Designing a nanobody against a bacterial HPt domain-containing protein

The site on this bacterial HPt domain-containing protein posed a problem of mixed chemistry. Its largely helical surface set leucine, isoleucine and methionine side chains among polar amides, hydroxyls and positively charged lysines. A binder had to cover the greasy parts while leaving the polar groups either a partner or access to water. All structures and outcomes here come from a structure prediction model, and real binding may differ.

Target sequence: MTTINHNRLNSILLLSVKNKPQILQMLQNLINNAPQHIALLNQFVVAEQTEQARQLLHKVRGSFATIGADELAKQALILEDQLAAVSAIAPEAIQPFIALYQQSCSELQTVVNSHASQPCEPTEKLDLNNLHRLLLTQNMQACNVVLQGNTELKQLLPEKQAALFFHLVASLDFAAAARLLQDHLPTGTLGK

Starting nanobody sequence: QVQLVESGGGLVQTGGSLRLSCAASGRTSSINDMGWFRQAPGKEREFVSSIDLDDGYTFYANSVKGRFTISRDNAKNTVYLQMNSLKAEDTAVYYCAALTDFDDPDGDIIFRIYWGQGTQVTVSS

A model of the two together, with the target as the first chain:
């Protein structure tokens, strides 16, 4: 069962190639904040701090609706409305929401991991064969690879050719960028 | 806080052209990117094209590259999609989208996407 609308989330990531790293960081922050939010929600419900519980649910609803977690947002609204109508709810009443919250974050983590160009290493090694393949197949991930490998590409290509290469990639002329790599890198640099 | 209004859709023959417009209003200074998506009956919404409003770089889906051109008029807060060499497969509702950012009360940066109402494009033989 999927709790994240992957098409909508991918739409956000596709709309802004330049902001993709910041969007991925926002998604990771949403994931990382969930344990604290769950702990606070439990505390607020047990202590009958209904306004604080409602404010937290409102924040979670707004954030997760934006990124396509529609069922989580719907359940948050239902709980917000219940807390507005009564001064307290049983702690058991929020457990299905908490489970859905955890599941939604687990699915979101999978999406974040699948879109990361693997920046877990500060200096990710440029894979020229992978870049060439991405360019030949018109894959938008080529933009991310070029961005992360900028310094290495400047060292591998003559200055004029590096500037042209970056321009071609930014213009999405990936076929021309692929030809430029093939033509101007040292013989044997690109495999098959 | 951002409103998007599309126009320019309609009926056109295969091989014809249409130009879509999307006017943004409201808090337009927060818009980072604008673009177009489309949804054919019974299919999921798919990316068509986008433009970065800071540096003007454009991106296109493979299925439309070479036939469609996105452009902008920042003075009018409007983006355009010039669609040439239209095919039956291009029949869809076309949606304008805008990506914005804002700070939430905790100081986190949140990105938000806004959608227009959509405009129908129908390509007939």

Residues are numbered sequentially along each chain, not by an antibody scheme. In the starting model, the binder's Phe37, Ser50, Leu99 and Ile113 gathered around target Leu15, while Ile110 and Phe111 of the CDR3 loop lay against target Met26. Binder Asp55 and Asp106 formed salt bridges with target Lys18 and Lys59, respectively. Each round made replacements in the template, meaning the best design so far, and was judged against it.

Round 1 made the replacement Tyr57Asp in CDR2, which scored above the starting design. The tyrosine had held no steady contact with the target, whereas the aspartate lay against target Lys18 and formed a salt bridge with it. A carboxylate is a natural partner for lysine, but the pose also shifted, so the gain could not be assigned to that pairing alone. Asp57 was carried forward in the template.

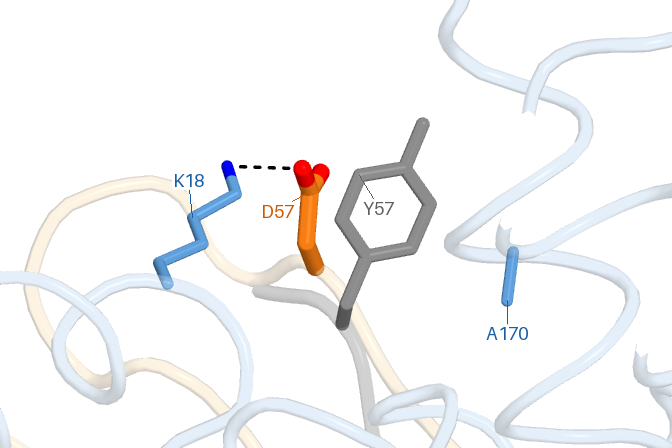
Tyr57Asp with target Lys18 and Ala170, showing the old side chain in gray, the new one in orange and target residues in blue. These views use one predicted model apiece and draw its polar contacts as dashes; a bond that most other predictions lack is treated as absent in the text.

Round 2 tried Asp33His in CDR1, and the variant fell far below the template. The aspartate had rested on target Ser16 and hydrogen-bonded to both Ser16 and Asn19. With histidine, the model could not place the binder reliably. A bulkier, mostly neutral ring probably could not reproduce the bonding geometry of the compact carboxylate.

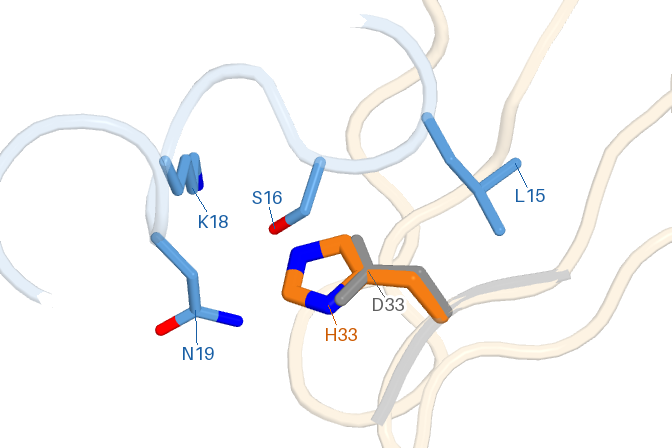
Asp33His laid onto the earlier pose, near target Leu15, Ser16, Lys18 and Asn19.

In round 3, Ser50Trp in CDR2 underperformed by a wide margin in silico. The serine had touched target Leu15 and hydrogen-bonded to its backbone, and no dependable complex emerged once it was replaced. Although tryptophan often pairs well with leucine, here it removed the hydroxyl and probably demanded more room than was available.

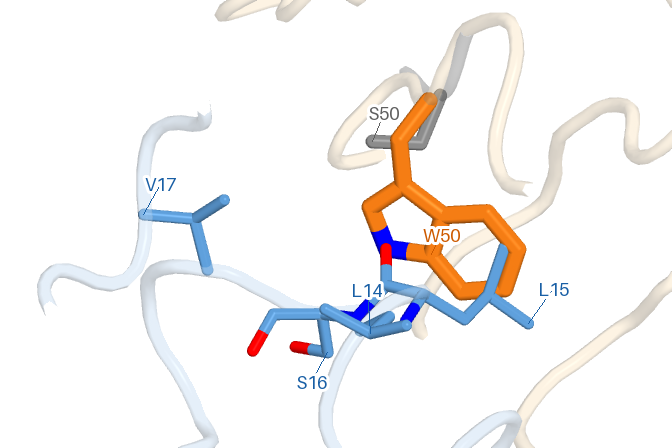
Ser50Trp laid onto the earlier pose, beside target Leu14, Leu15, Ser16 and Val17.

Round 4 introduced Leu99Lys in CDR3 and scored below the template. The binder's leucine had made a nonpolar contact with target Leu15, while the lysine variant had no well-defined docking position. Putting a charge beside that leucine would likely cost hydration without offering a compensating partner.

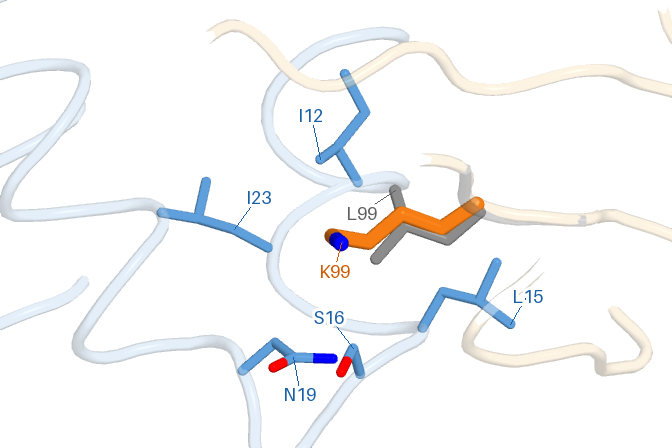
Leu99Lys laid onto the earlier pose, with target Ile12, Leu15, Ser16, Asn19 and Ile23.

Round 5 combined Asp52Asn in CDR2 with Leu99Tyr and Ile113Arg in CDR3, and the result scored far below the template. Asp52 had only grazed target Lys18, but Leu99 had met target Leu15, and Ile113 had covered target Ser11, Ile12 and Leu15. The variant's placement was uncertain. Added bulk and charge over the nonpolar patch were plausible causes, though the replacements could not be judged separately.

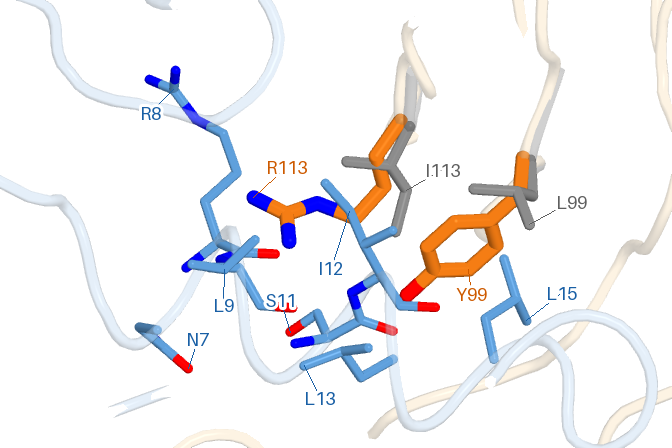
Ile113Arg and Leu99Tyr laid onto the earlier pose, near target Arg8, Ser11, Ile12 and Leu15.

Phe111Asn, the CDR3 replacement of round 6, badly underperformed the template in silico. The phenyl ring had spread across target Asn19, Gln22, Ile23 and Met26, and with asparagine the model settled on no reliable arrangement. A short polar amide presumably offered too little surface to cover the isoleucine and methionine.

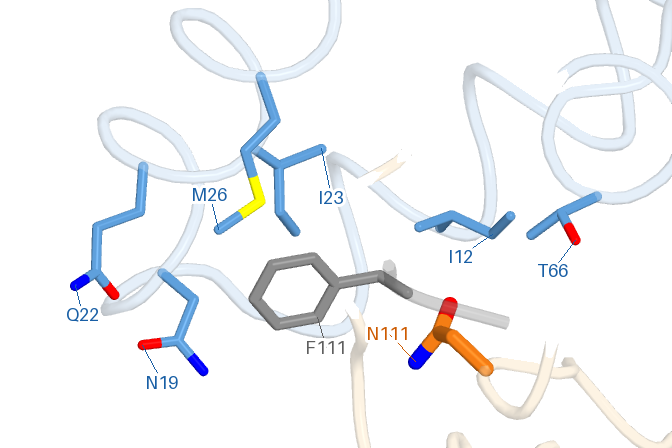
Phe111Asn with nearby target residues including Asn19, Gln22, Ile23 and Met26.

Round 7 tested Asp52Arg, which landed far below the template. The aspartate had been only in marginal contact with target Lys18, yet the arginine variant could not be docked with confidence. So faint a contact did not explain the loss by itself. One possibility was that a long, positive side chain repelled Lys18 or disturbed the acidic CDR2 residues that engaged it.

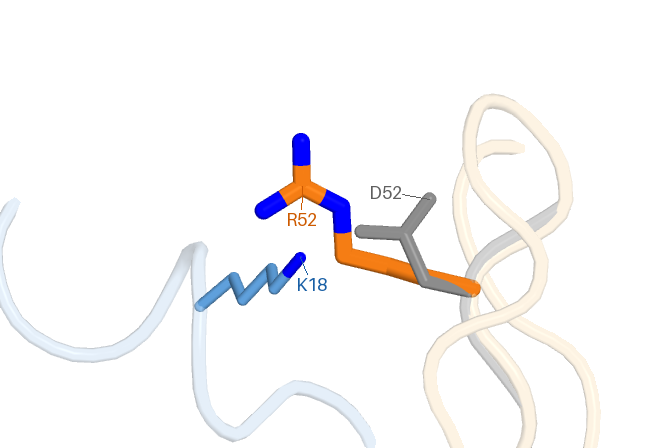
Asp52Arg laid onto the earlier pose, next to target Lys18.

In round 8, Phe111His also scored far below the template. The packing of the phenylalanine against target Asn19, Gln22, Ile23 and Met26 gave way to an unresolved pose. Histidine kept a flat ring, but a smaller and more polar one. Together with the asparagine result, this suggested that the position needed a broad hydrophobic face and that aromaticity alone was insufficient.

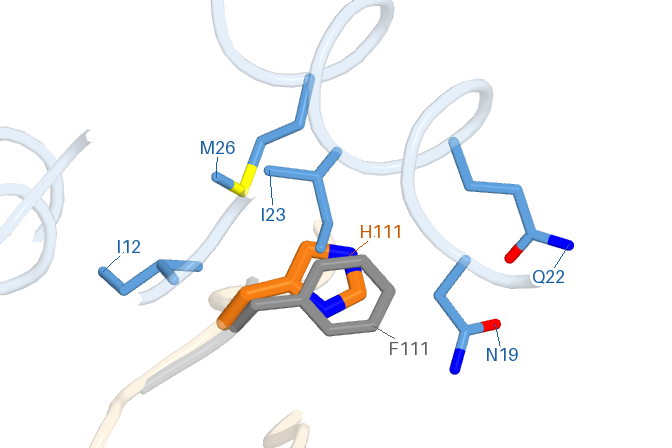
Phe111His laid onto the earlier pose, with target Ile12, Asn19, Gln22, Ile23 and Met26.

Round 9 brought in Ile113Tyr, and the design underperformed heavily in silico. Isoleucine had fitted against target Ser11, Ile12 and Leu15, whereas tyrosine left the binder without a trustworthy position. The long, rigid ring and its hydroxyl may have been a poor match for a space that suited a branched aliphatic group.

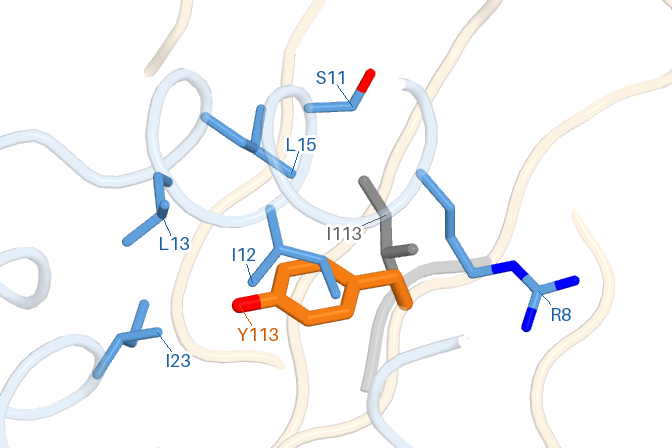
Ile113Tyr laid onto the earlier pose, near target residues including Ser11, Ile12 and Leu15.

Round 10 joined Gly35Tyr in CDR1 to Leu99His and Phe102Ser in CDR3, a combination that scored far below the template. Gly35 had just brushed target Leu15, Leu99 had pressed against it, and Phe102 had made no lasting target contact. No credible complex was predicted. Crowding and added polarity around Leu15 could have been responsible, but no single replacement could be blamed.

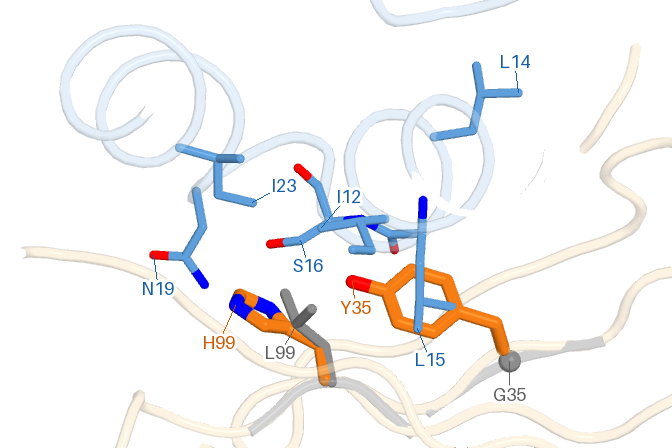
Leu99His and Gly35Tyr laid onto the earlier pose, around target Ile12, Leu14, Leu15 and Ser16.

With Ala97Ile at the base of CDR3, round 11 came in far below the template. The alanine's methyl group had touched target Leu15, and the isoleucine variant gave no settled binding mode. Because both side chains are nonpolar, size and shape were the likelier problem. The target's leucine seemed already to fill the space.

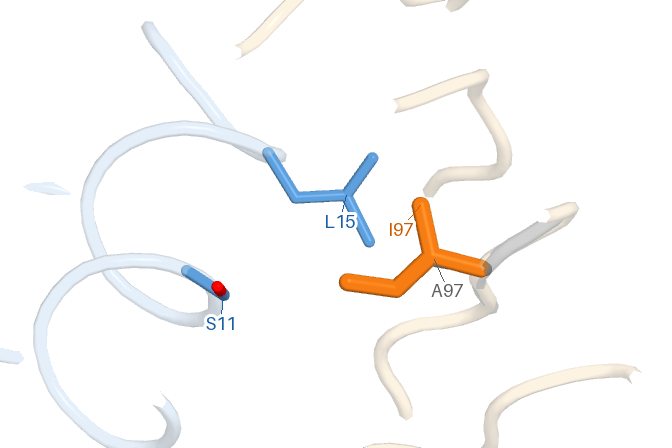
Ala97Ile laid onto the earlier pose, beside target Ser11 and Leu15.

Round 12 tried Gly35Arg alone, and it underperformed severely in silico. Glycine had scarcely touched target Leu15, and with arginine the model lost confidence in the complex. The value of glycine here may have been the room it left, since a large side chain could crowd either the target's leucine or the binder's own neighboring residues.

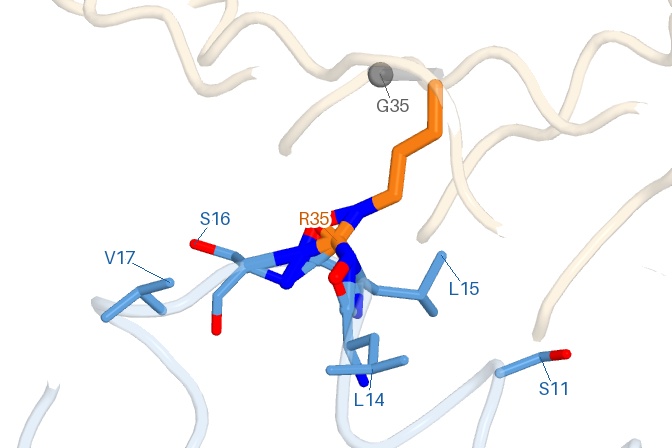
Gly35Arg with target Ser11, Leu14, Leu15, Ser16 and Val17.

Round 13 made Gly35Met, Asp57Ser and Phe102Met together and scored far below the template. Before the change, Gly35 had skimmed target Leu15, Asp57 had paired with target Lys18, and Phe102 had lacked a steady partner. Afterward, the docking was indeterminate. The result fitted a shortage of space at position 35, although the other replacements might have contributed.

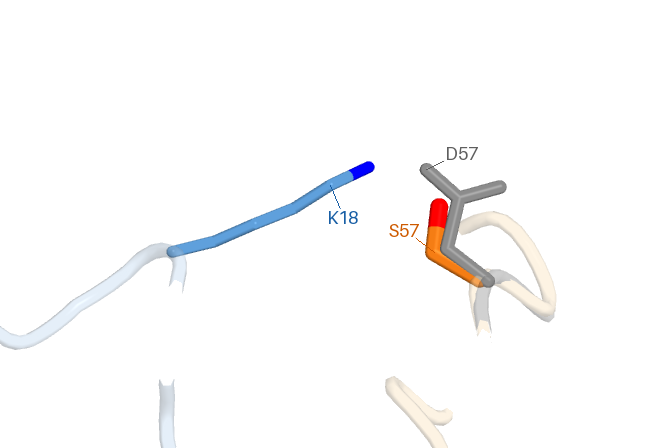
Asp57Ser laid onto the earlier pose, next to target Lys18.

In round 14, Asp57Gln scored about level with the template, which kept its aspartate. Both the packing and the salt bridge with target Lys18 disappeared, and the glutamine found no steady contact in their place. That salt bridge therefore appeared dispensable. The gain in round 1 may have owed as much to removing the tyrosine, or to the shifted pose, as to adding a charge.

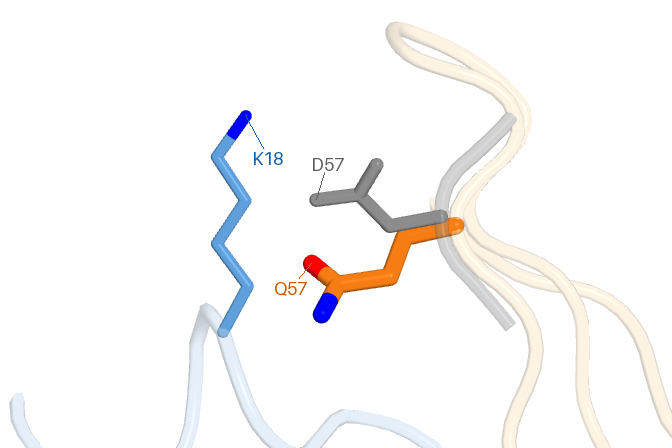
Asp57Gln shown with target Lys18.

Round 15 combined Phe59His in CDR2 with Phe111Met and Ile113Val, and the variant fell well short of the template, a large loss in silico. Phe59 had covered target Val17, Phe111 the patch around target Ile23 and Met26, and Ile113 target Ser11, Ile12 and Leu15. The model no longer found a convincing pose. Each replacement trimmed a hydrophobic contact or made it more polar, so the damage may have been cumulative, but the individual shares were unknown.

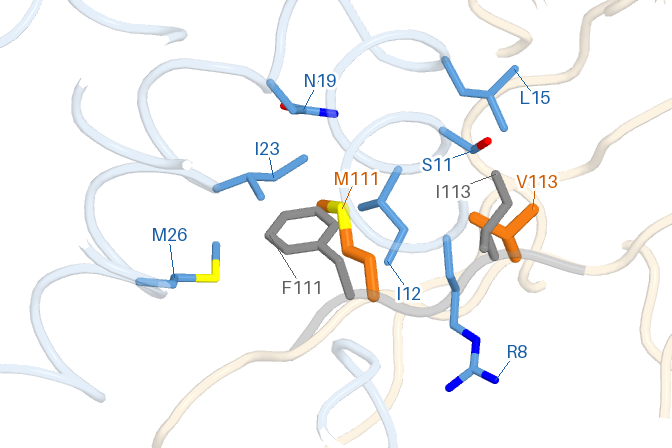
Phe111Met and Ile113Val with target residues including Ile12, Leu15, Ile23 and Met26.

Ile109Lys in CDR3, tested in round 16, outperformed the template in silico. Isoleucine and lysine alike made only glancing contact with target Gln22 and Met26, so the contacts did not account for the improvement. A charged side chain may simply have suited a position at the edge of the interface better than a greasy one. Lys109 joined Asp57 in the template.

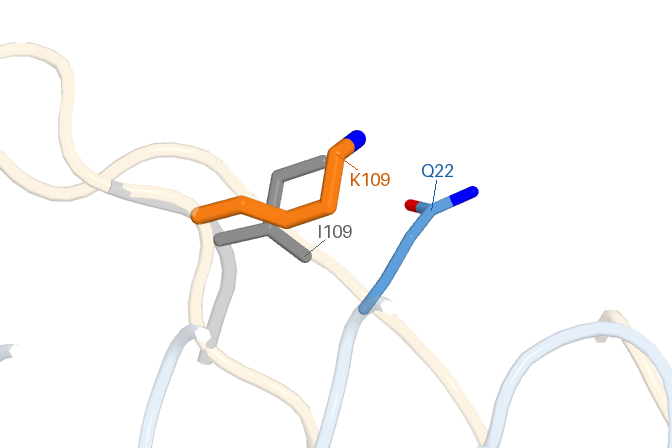
Ile109Lys shown beside target Gln22.

Round 17 put together Asp33Ser, Ser50Asp and Ile113Arg, which scored far below the new template. Asp33 had hydrogen-bonded to target Ser16 and Asn19, Ser50 had bonded to the backbone of target Leu15, and Ile113 had lain over target Ser11, Ile12 and Leu15. The variant had no reliable pose. Disrupted hydrogen bonds and new charges near Leu15 were both reasonable suspects, and this round could not distinguish them.

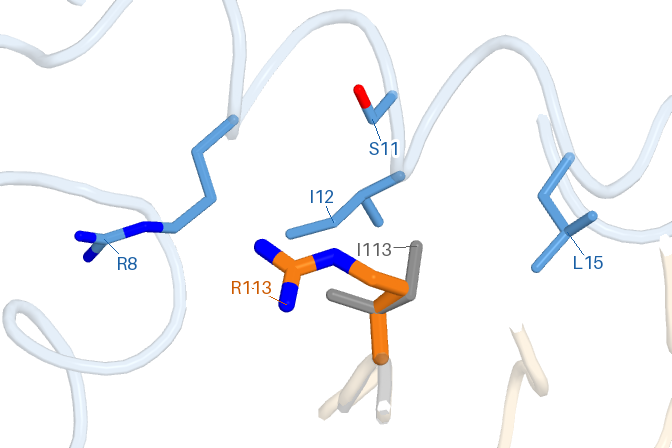
Ile113Arg laid onto the earlier pose, near target Arg8, Ser11, Ile12 and Leu15.

Round 18 made Asp108Gln, Ile110Met and Phe111Trp in CDR3, and the design scored far above the template. Asp108 had made only slight contact with target Lys59, whereas the glutamine rested on target Asn29. At position 110, methionine kept the contact with target Met26 and also reached target Leu30, Ser63 and Thr66. Tryptophan covered target Gln22, Ile23 and Met26, though it lacked the phenylalanine's contact with Asn19.

Elsewhere, binder Leu99 gained a contact with target Ile12, and binder Phe102 gained one with target Thr66. The flexible methionine and broad indole plausibly let the loop cover the nonpolar surface more fully, but no replacement was tested alone, so the credit belonged to the set. All three were kept.

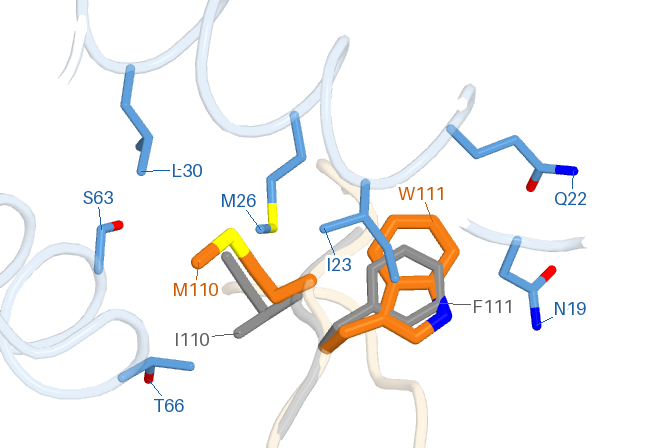
Phe111Trp and Ile110Met, with the old binder laid onto the new pose, near target Gln22, Ile23, Met26, Leu30, Ser63 and Thr66.

That design was the best overall. It carried Tyr57Asp, Asp108Gln, Ile109Lys, Ile110Met and Phe111Trp, scored far above the starting nanobody and had a confidently predicted interface.

Final nanobody sequence: QVQLVESGGGLVQTGGSLRLSCAASGRTSSINDMGWFRQAPGKEREFVSSIDLDDGDTFYANSVKGRFTISRDNAKNTVYLQMNSLKAEDTAVYYCAALTDFDDPDGQKMWRIYWGQGTQVTVSS

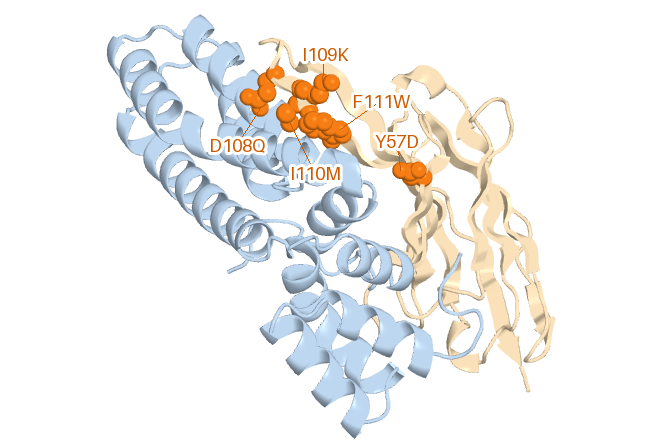
The whole final complex, with the target in pale blue, the binder in pale orange and the side chains that differ from the start as orange spheres.

The predictions favored a close fit around target Leu15 and Ile12. On the binder, that meant aliphatic Leu99 and Ile113 alongside Phe37, with small residues at Gly35, Ser50 and Ala97. Ser50 also supplied a hydrogen bond to the target's backbone, and Asp33 a compact acceptor for target Ser16 and Asn19. Every variant that added bulk or charge around Leu15 scored lower. Binder Phe47, Phe59 and Trp115 flanked this region with aromatic contacts to target Leu14, Val17 and Ser11, respectively.

Over target Ile23, Met26 and Leu30, the predictions favored generous hydrophobic cover, best supplied by a large aromatic at binder position 111 and methionine at 110, accompanied by Gln108. Smaller, polar side chains at 111 and arginine at 52 were choices to avoid. Charged and polar groups were best placed at the rim, where binder Asp55 and Asp106 paired with target Lys18 and Lys59, position 57 accepted aspartate or glutamine, and position 109 preferred lysine to isoleucine.